Substitutions in a minibinder designed against SarZ

The target was the HTH-type transcriptional regulator SarZ from Bacillota.

Target sequence: MSDKYDPIRLRNQLCYPLYLCAKEVTRRYTPILEKLELTYTQYVVMMYLWEQDGCTVNQMSSALMLDPSTLTPLLKKLESKGYIRRTRSETDERSLNIVLTETGDALKDEALSVPEQMKCCIGLTPEEGATFCGLIMKILKNIEDTEKE

Starting minibinder sequence: DDDEALFADPEGMTIHILWLLIEFSRFYAEGMSEEEREEFESLVMRHMRKAYERRKAKKKAKKKKQ

Predicted starting complex, target first:
Amino acid sequence: MSDKYDPIRLRNQLCYPLYLCAKEVTRRYTPILEKLELTYTQYVVMMYLWEQDGCTVNQMSSALMLDPSTLTPLLKKLESKGYIRRTRSETDERSLNIVLTETGDALKDEALSVPEQMKCCIGLTPEEGATFCGLIMKILKNIEDTEKE
Amino acid sequence: DDDEALFADPEGMTIHILWLLIEFSRFYAEGMSEEEREEFESLVMRHMRKAYERRKAKKKAKKKKQ
């Protein structure tokens, strides 16, 4: 590809480094979460339940913005690990209730170390982290301001 | 595995990245005022909702083409 096409090369795109960073941060969770037997997405689901035990699949889907088709196999894995139970709703048989087991609820105590370990991996000072969030906010606001409709 | 599936489509990837940004802001909450954190999370959640609704609309349209 000639130099005039540099602006459209993959390595020069704004989104590619952000995408790669997100994937690498997710990957860094893996060794940390291994002791809990969770993937990152399973960890997100568990964090939701630790704050909001007892929900339907539809409530979880809406709150986490994960389709039921994505959640169902993930929830089956969490159930097989003994962290949750899935039961049919008495008022709507198509609706599944998700509740923590005693083991799943207790897992939050082991999870207390995850944020600190991730902060060490990321390696930003509090000031640098706040600056980064401010810049992200500026970008997201600008996207809203320039959107059609 | 589970995490790789989230990166399989653009809207799923967007939602995943926006969740990471929520977690990031919580990691560095002491460097932000309560008002800044609330504004950040509200803004991120708003964009995440838009991405989720676009993803649902695409899946609905895809079913109709079958």

All structures, and every judgement that binding rose, fell or held steady, were computed rather than measured.

The first mutant, D2E/L43Q/R55S, was a poorer predicted binder than the starting design, which remained the running best. In binder helix 3, L43 had rested against target M137, L140 and K141, whereas the polar glutamine kept only M137, and the nearby salt bridge from binder E39 to target K141 disappeared. In helix 1, E2 preserved the aspartate's polar bonds and added packing, while S55 gave up only glancing contacts. Lost hydrophobic cover at position 43 was a plausible cause, though it was not isolated.

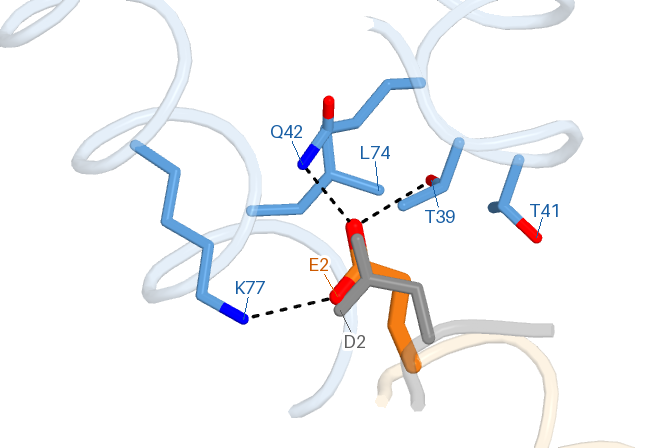
D2E beside target T39, T41, Q42, L74 and K77, with the old side chain gray, the new one orange and target residues blue. Each close-up shows one of several predicted models, with close polar atoms joined by dashes; the description keeps to bonds found in a majority of the models.

D3R/F7N/G31N left predicted affinity about the same and was not kept. Binder D3 had hydrogen-bonded to target Y40 and T41, but arginine only grazed target T30. N7 lost the phenylalanine's contact with target K23, and N31, in helix 2, settled against target P126. Binder D2 also lost its bonds to target Q42 and K77. The contacts did not explain why these losses were tolerated.

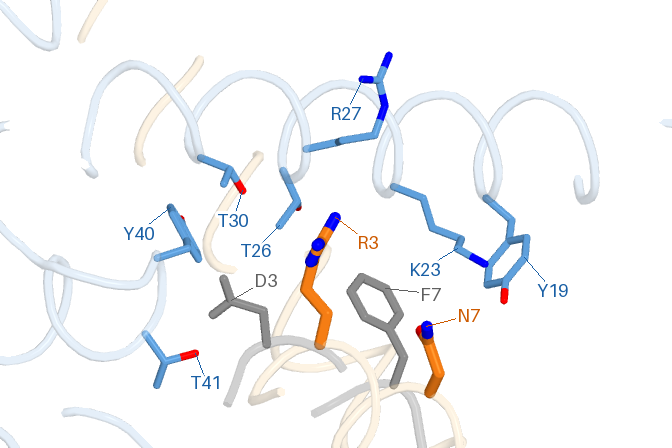
D3R and F7N with target K23, T30, Y40 and T41.

Predicted affinity was lower for L21K/E39Y/R55F, which was discarded. L21 in binder helix 2 had nestled against target F132 and I136, a nonpolar patch ill suited to a charge, and lysine left it. Y39 retained target M137 but could not form the salt bridge to K141, while position 55 stayed marginal. Either loss could have contributed, as could the separation of binder H16 from target T26.

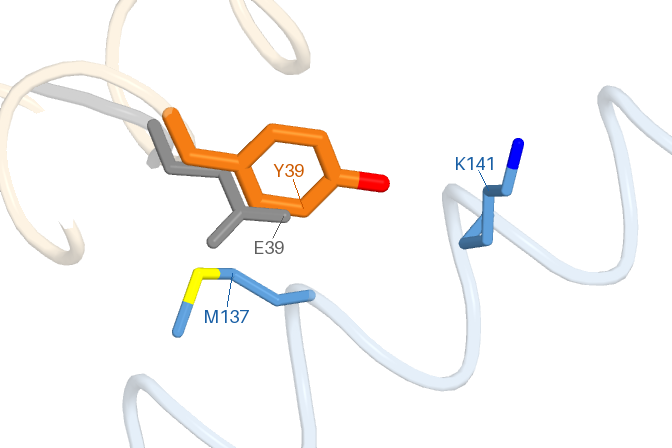
E39Y with target M137 and K141.

F7W made neither a better nor a poorer predicted binder. The larger ring in helix 1 kept target K23 and extended to Y19 and A22, while binder H16 lost its packing with target T26. Covering more surface here brought no evident benefit, so F7 stayed.

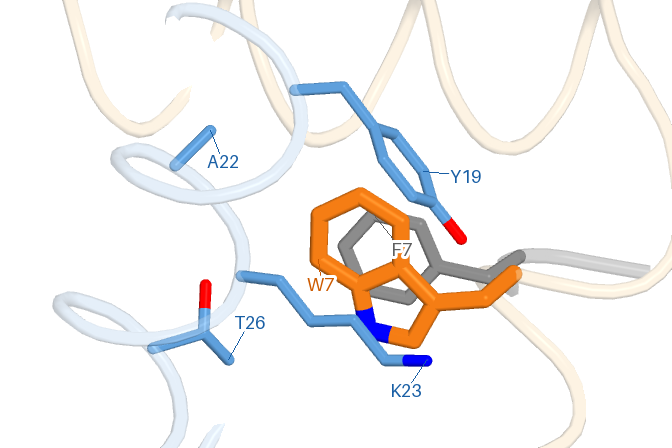
F7W with target Y19, A22, K23 and T26.

The charge reversal K59E was expected to leave affinity essentially unchanged. It removed the salt bridge to target D67, and the glutamate found no stable partner. That pairing, late in binder helix 3, probably contributed little, as is common for salt bridges exposed to water. The running best kept K59.

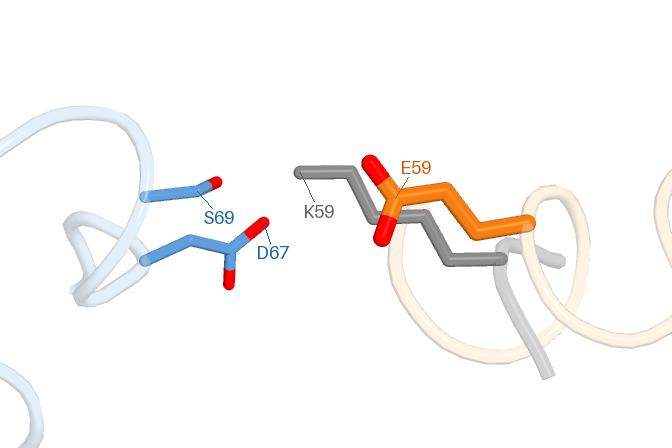
K59E with target D67 and S69.

With F24L, predicted affinity held level, and the substitution was not adopted. The smaller side chain in helix 2 still met target I122 but no longer reached F132. Meanwhile, binder L6, W19 and L20 picked up target L66, V44 and Y29, respectively, which may have offset the missing ring.

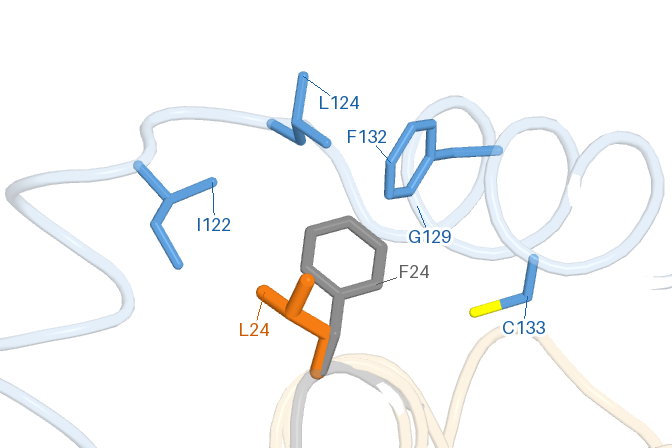
F24L with target I122, L124, G129, F132 and C133.

E30A gave a comparable predicted binder and was set aside. Shortening this helix 2 side chain left only a faint contact with target P126. Target M118 and K119 exchanged binder F27 for Y28 as their partner, suggesting that this end of the helix could rearrange at little cost.

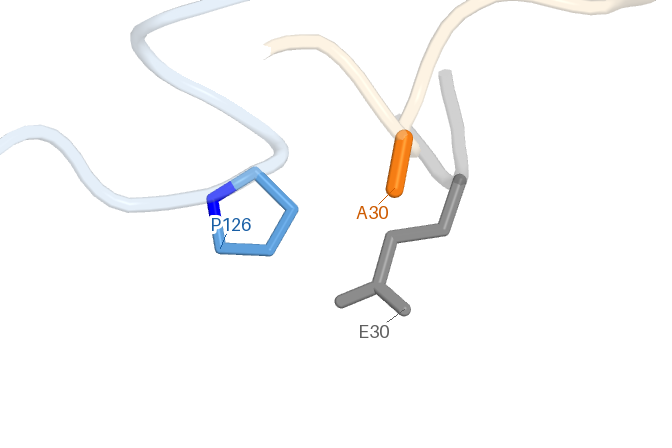
E30A with target P126.

Y52H had no clear effect on predicted affinity, so tyrosine was retained. In helix 3, it had hydrogen-bonded to target S61 and lain against M65 and D67. Histidine kept that packing, added target L66 and bonded to the M65 backbone instead. Either polar ring seemed to suit this target loop.

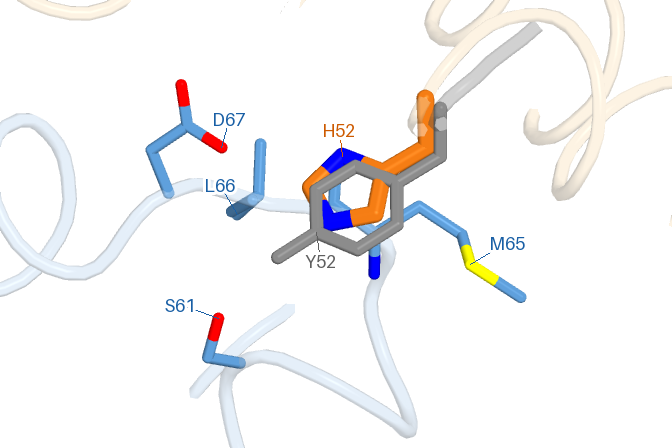
Y52H with target S61, M65, L66 and D67.

S25L/F27Q/Y52V was expected to reduce affinity and was dropped. Binder F27, in helix 2, had sat among target P115, M118, K119 and I122, a largely nonpolar surface that glutamine only skimmed. V52 held on to target M65 but lost D67 and the hydrogen bond to S61, and L25 made no lasting contact. The losses at positions 27 and 52 were both likely contributors, but could not be separated.

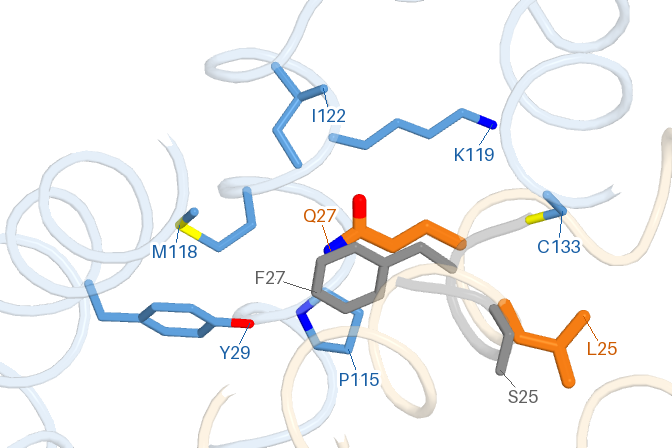
F27Q and S25L with target P115, M118, K119, I122 and C133.

Predicted affinity for E23K/F24M/R49Y was similar to that of the running best, which stood. Binder position 23 traded packing with target M47 for a hydrogen bond and packing with Y40. M24 preserved the contacts with target I122 and F132, again suggesting that this position accepted different hydrophobic shapes. Y49 lost the arginine's hydrogen bond to the backbone of target S62.

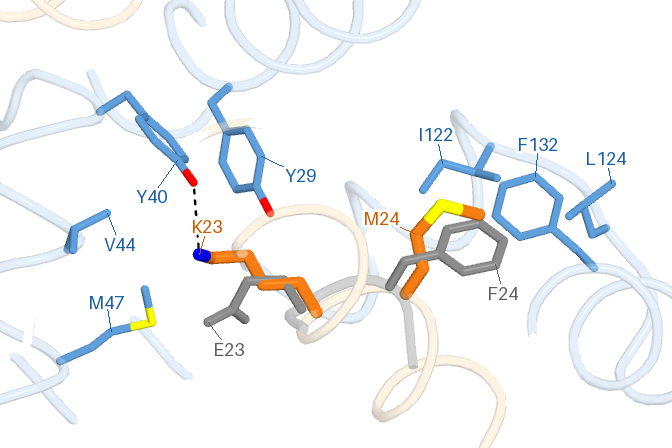
F24M and E23K with target Y40, M47, I122 and F132.

F27M produced a better predicted binder and became the running best. Methionine touched the same target residues as phenylalanine: P115, M118, K119 and I122. The gains lay elsewhere, with binder L6, W19 and L20 meeting target L66, V44 and Y29. A flexible hydrophobic chain may have let helix 2 seat more comfortably, but F24L had made those same gains without benefit, so they were at most a partial explanation.

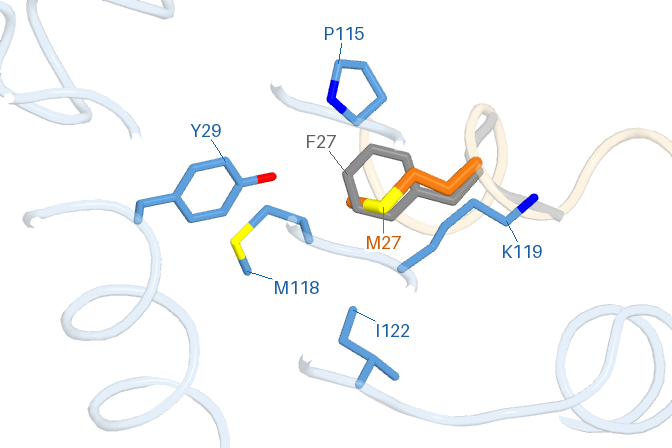
F27M with target Y29, P115, M118, K119 and I122.

On the new background, D3E/Y28F/V44A was expected to preserve affinity and was not carried forward. E3 still bonded to the backbone of target Y40 but lost T41. Lacking a hydroxyl, F28 gave up the hydrogen bond to the target L124 backbone while gaining contact with K119 and I122. Binder V44, in helix 3, had hardly been involved. New packing may have balanced the lost polar bonds.

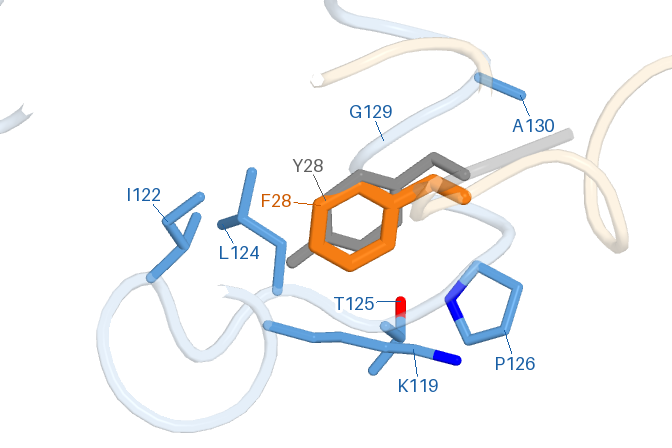
Y28F with target K119, I122, L124, T125 and G129.

R49Q was about as good a predicted binder as the running best, which kept its arginine. Glutamine stayed against target M65 but dropped the hydrogen bond to the S62 backbone. Together with the earlier mutant containing R49Y, this suggested that helix 3 needed neither that bond nor that charge.

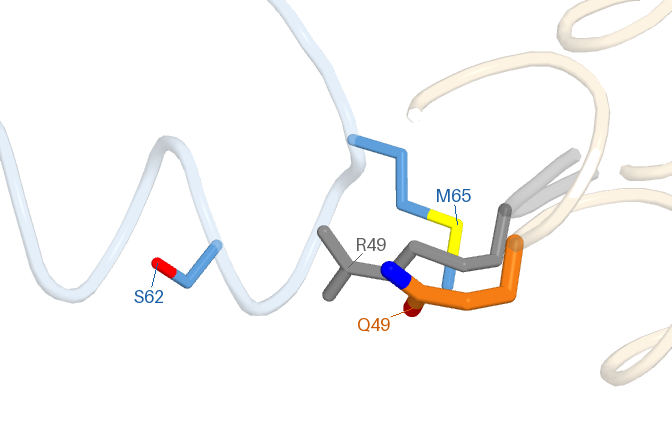
R49Q with target S62 and M65.

Predicted affinity was higher with F7R, which joined F27M in the running best. Phenylalanine had leaned on target K23, whereas arginine merely brushed T26, and far from the substitution binder M45 gained contact with target M65. These contacts did not readily explain the improvement. Nor was polarity alone an obvious answer, since the mutant containing F7N had shown no gain.

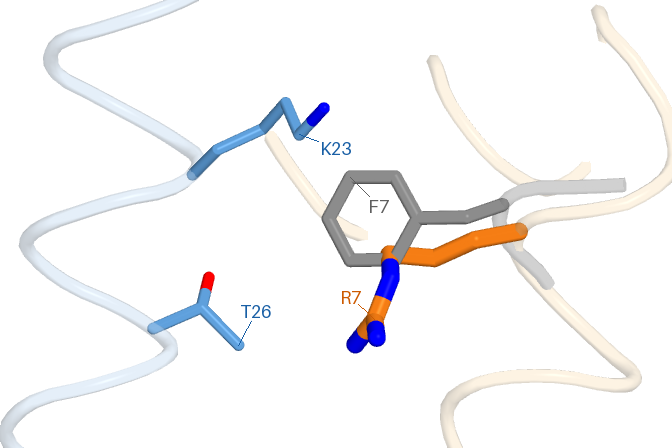
F7R with target K23 and T26.

D3N yielded a poorer predicted binder and was rejected. Binder D3 had fitted against target T39 and Y40, hydrogen-bonding to the backbones of Y40 and T41 and to the T41 side chain. Asparagine kept only the bonds to T41. These target residues begin a helix, where free backbone NH groups favor a negative charge, which may explain the result. However, D3R had been tolerated alongside other substitutions in the starting design, so any need for that charge seemed to depend on context.

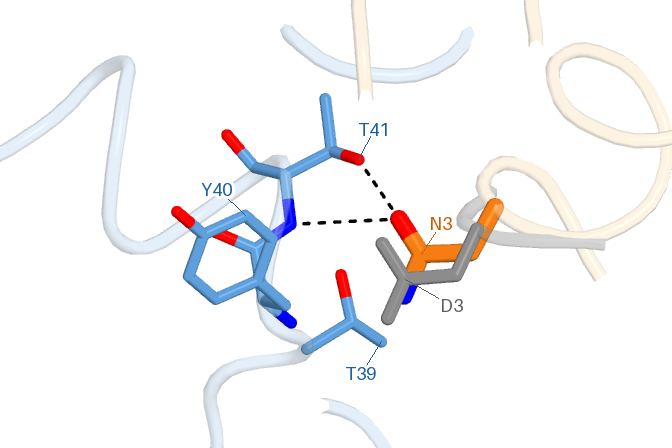
D3N with target T39, Y40 and T41.

A8S/H16F/E23N was expected to enhance affinity, and all three substitutions entered the running best. In helix 2, F16 lost the histidine's hydrogen bond to target T26 but kept a ring against T26 and Y40. N23 left target M47 and hydrogen-bonded to Y40, while position 8 remained outside the interface. A more hydrophobic ring and a neutral amide may both have suited the surroundings of target Y40. Neither was tested alone, and K23 had also bonded to Y40 in a mutant that showed no gain.

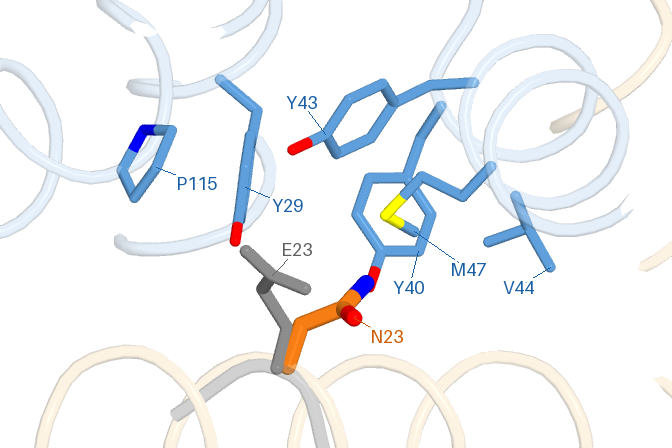
E23N with target Y29, Y40, Y43, V44 and M47.

E39Q made little difference to predicted affinity and was not retained. The neutral amide in helix 3 lost the salt bridge to target K141 and most of its contact with M137. The bridge therefore appeared dispensable, hinting that the earlier poorer mutants lacking it had suffered more from other changes, such as those at binder L21 and L43.

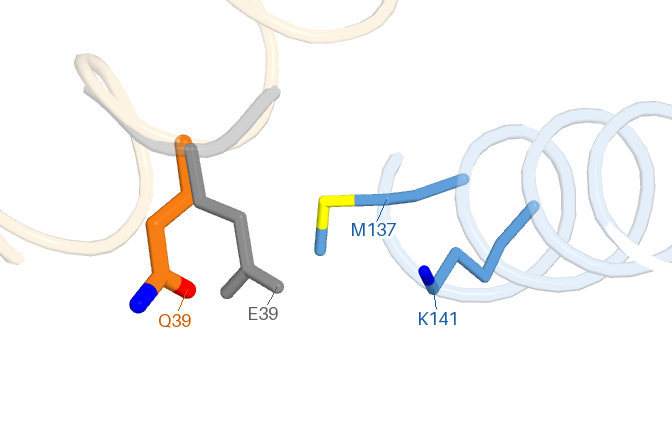
E39Q with target M137 and K141.

For E30D/F40L/R55Y, predicted affinity was lower, and the running best stayed as it was. Binder F40 had spanned target C133, I136 and M137, but leucine did not reach I136. Binder R55, marginal at the start, by now formed a salt bridge with target D67 and a hydrogen bond with T70, which tyrosine replaced with simple packing against D67. Position 30 had little contact to lose, so the helix 3 substitutions were the likelier causes.

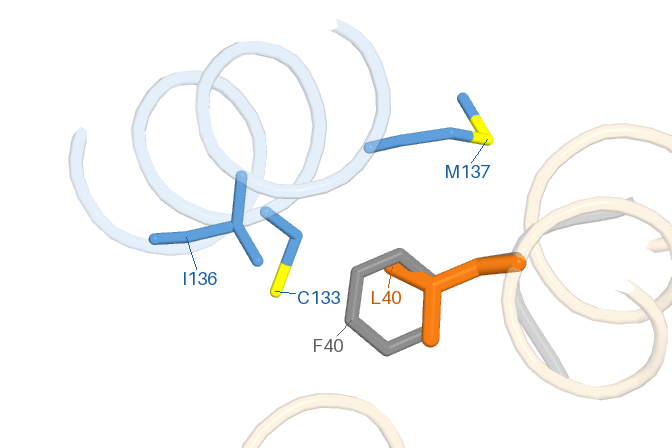
F40L with target C133, I136 and M137.

The best design overall carried F7R/A8S/H16F/E23N/F27M. It was a far better predicted binder than the starting design, and its interface was modelled with confidence.

Final sequence: DDDEALRSDPEGMTIFILWLLINFSRMYAEGMSEEEREEFESLVMRHMRKAYERRKAKKKAKKKKQ

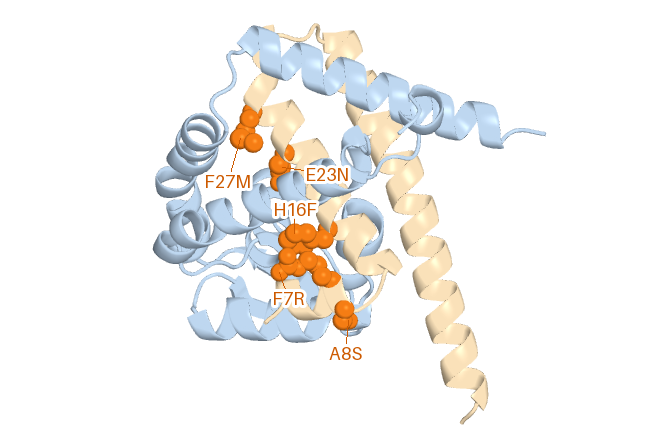
The final complex, with SarZ pale blue, the binder pale orange and the side chains that differ from the start as orange spheres.

Taken together, the predictions favored a hydrophobic face across binder helices 2 and 3. L21, F24, Y28, F40 and L43 covered target residues from K119 to K141, while M27 lay against target P115, M118 and K119. Methionine was preferred to phenylalanine at position 27, and position 24 tolerated leucine or methionine. Around target Y40, the favored arrangement combined binder F16 and N23, introduced together with S8, with the unchanged W19 and L20.

At the polar edges, the predictions favored aspartate over asparagine at binder position 3, facing the start of a target helix, and arginine at position 7, for unclear reasons. A hydrogen-bonding ring at position 52 suited the target loop from M65 to D67, with binder R55 alongside. The salt bridges of binder E39 and K59 were individually expendable, and extra bulk at position 7 added nothing. The changes to avoid, although seen only in combined mutants, were charged or polar residues at positions 21, 27 and 43, smaller aliphatic ones at 40 and 52, and replacement of R55.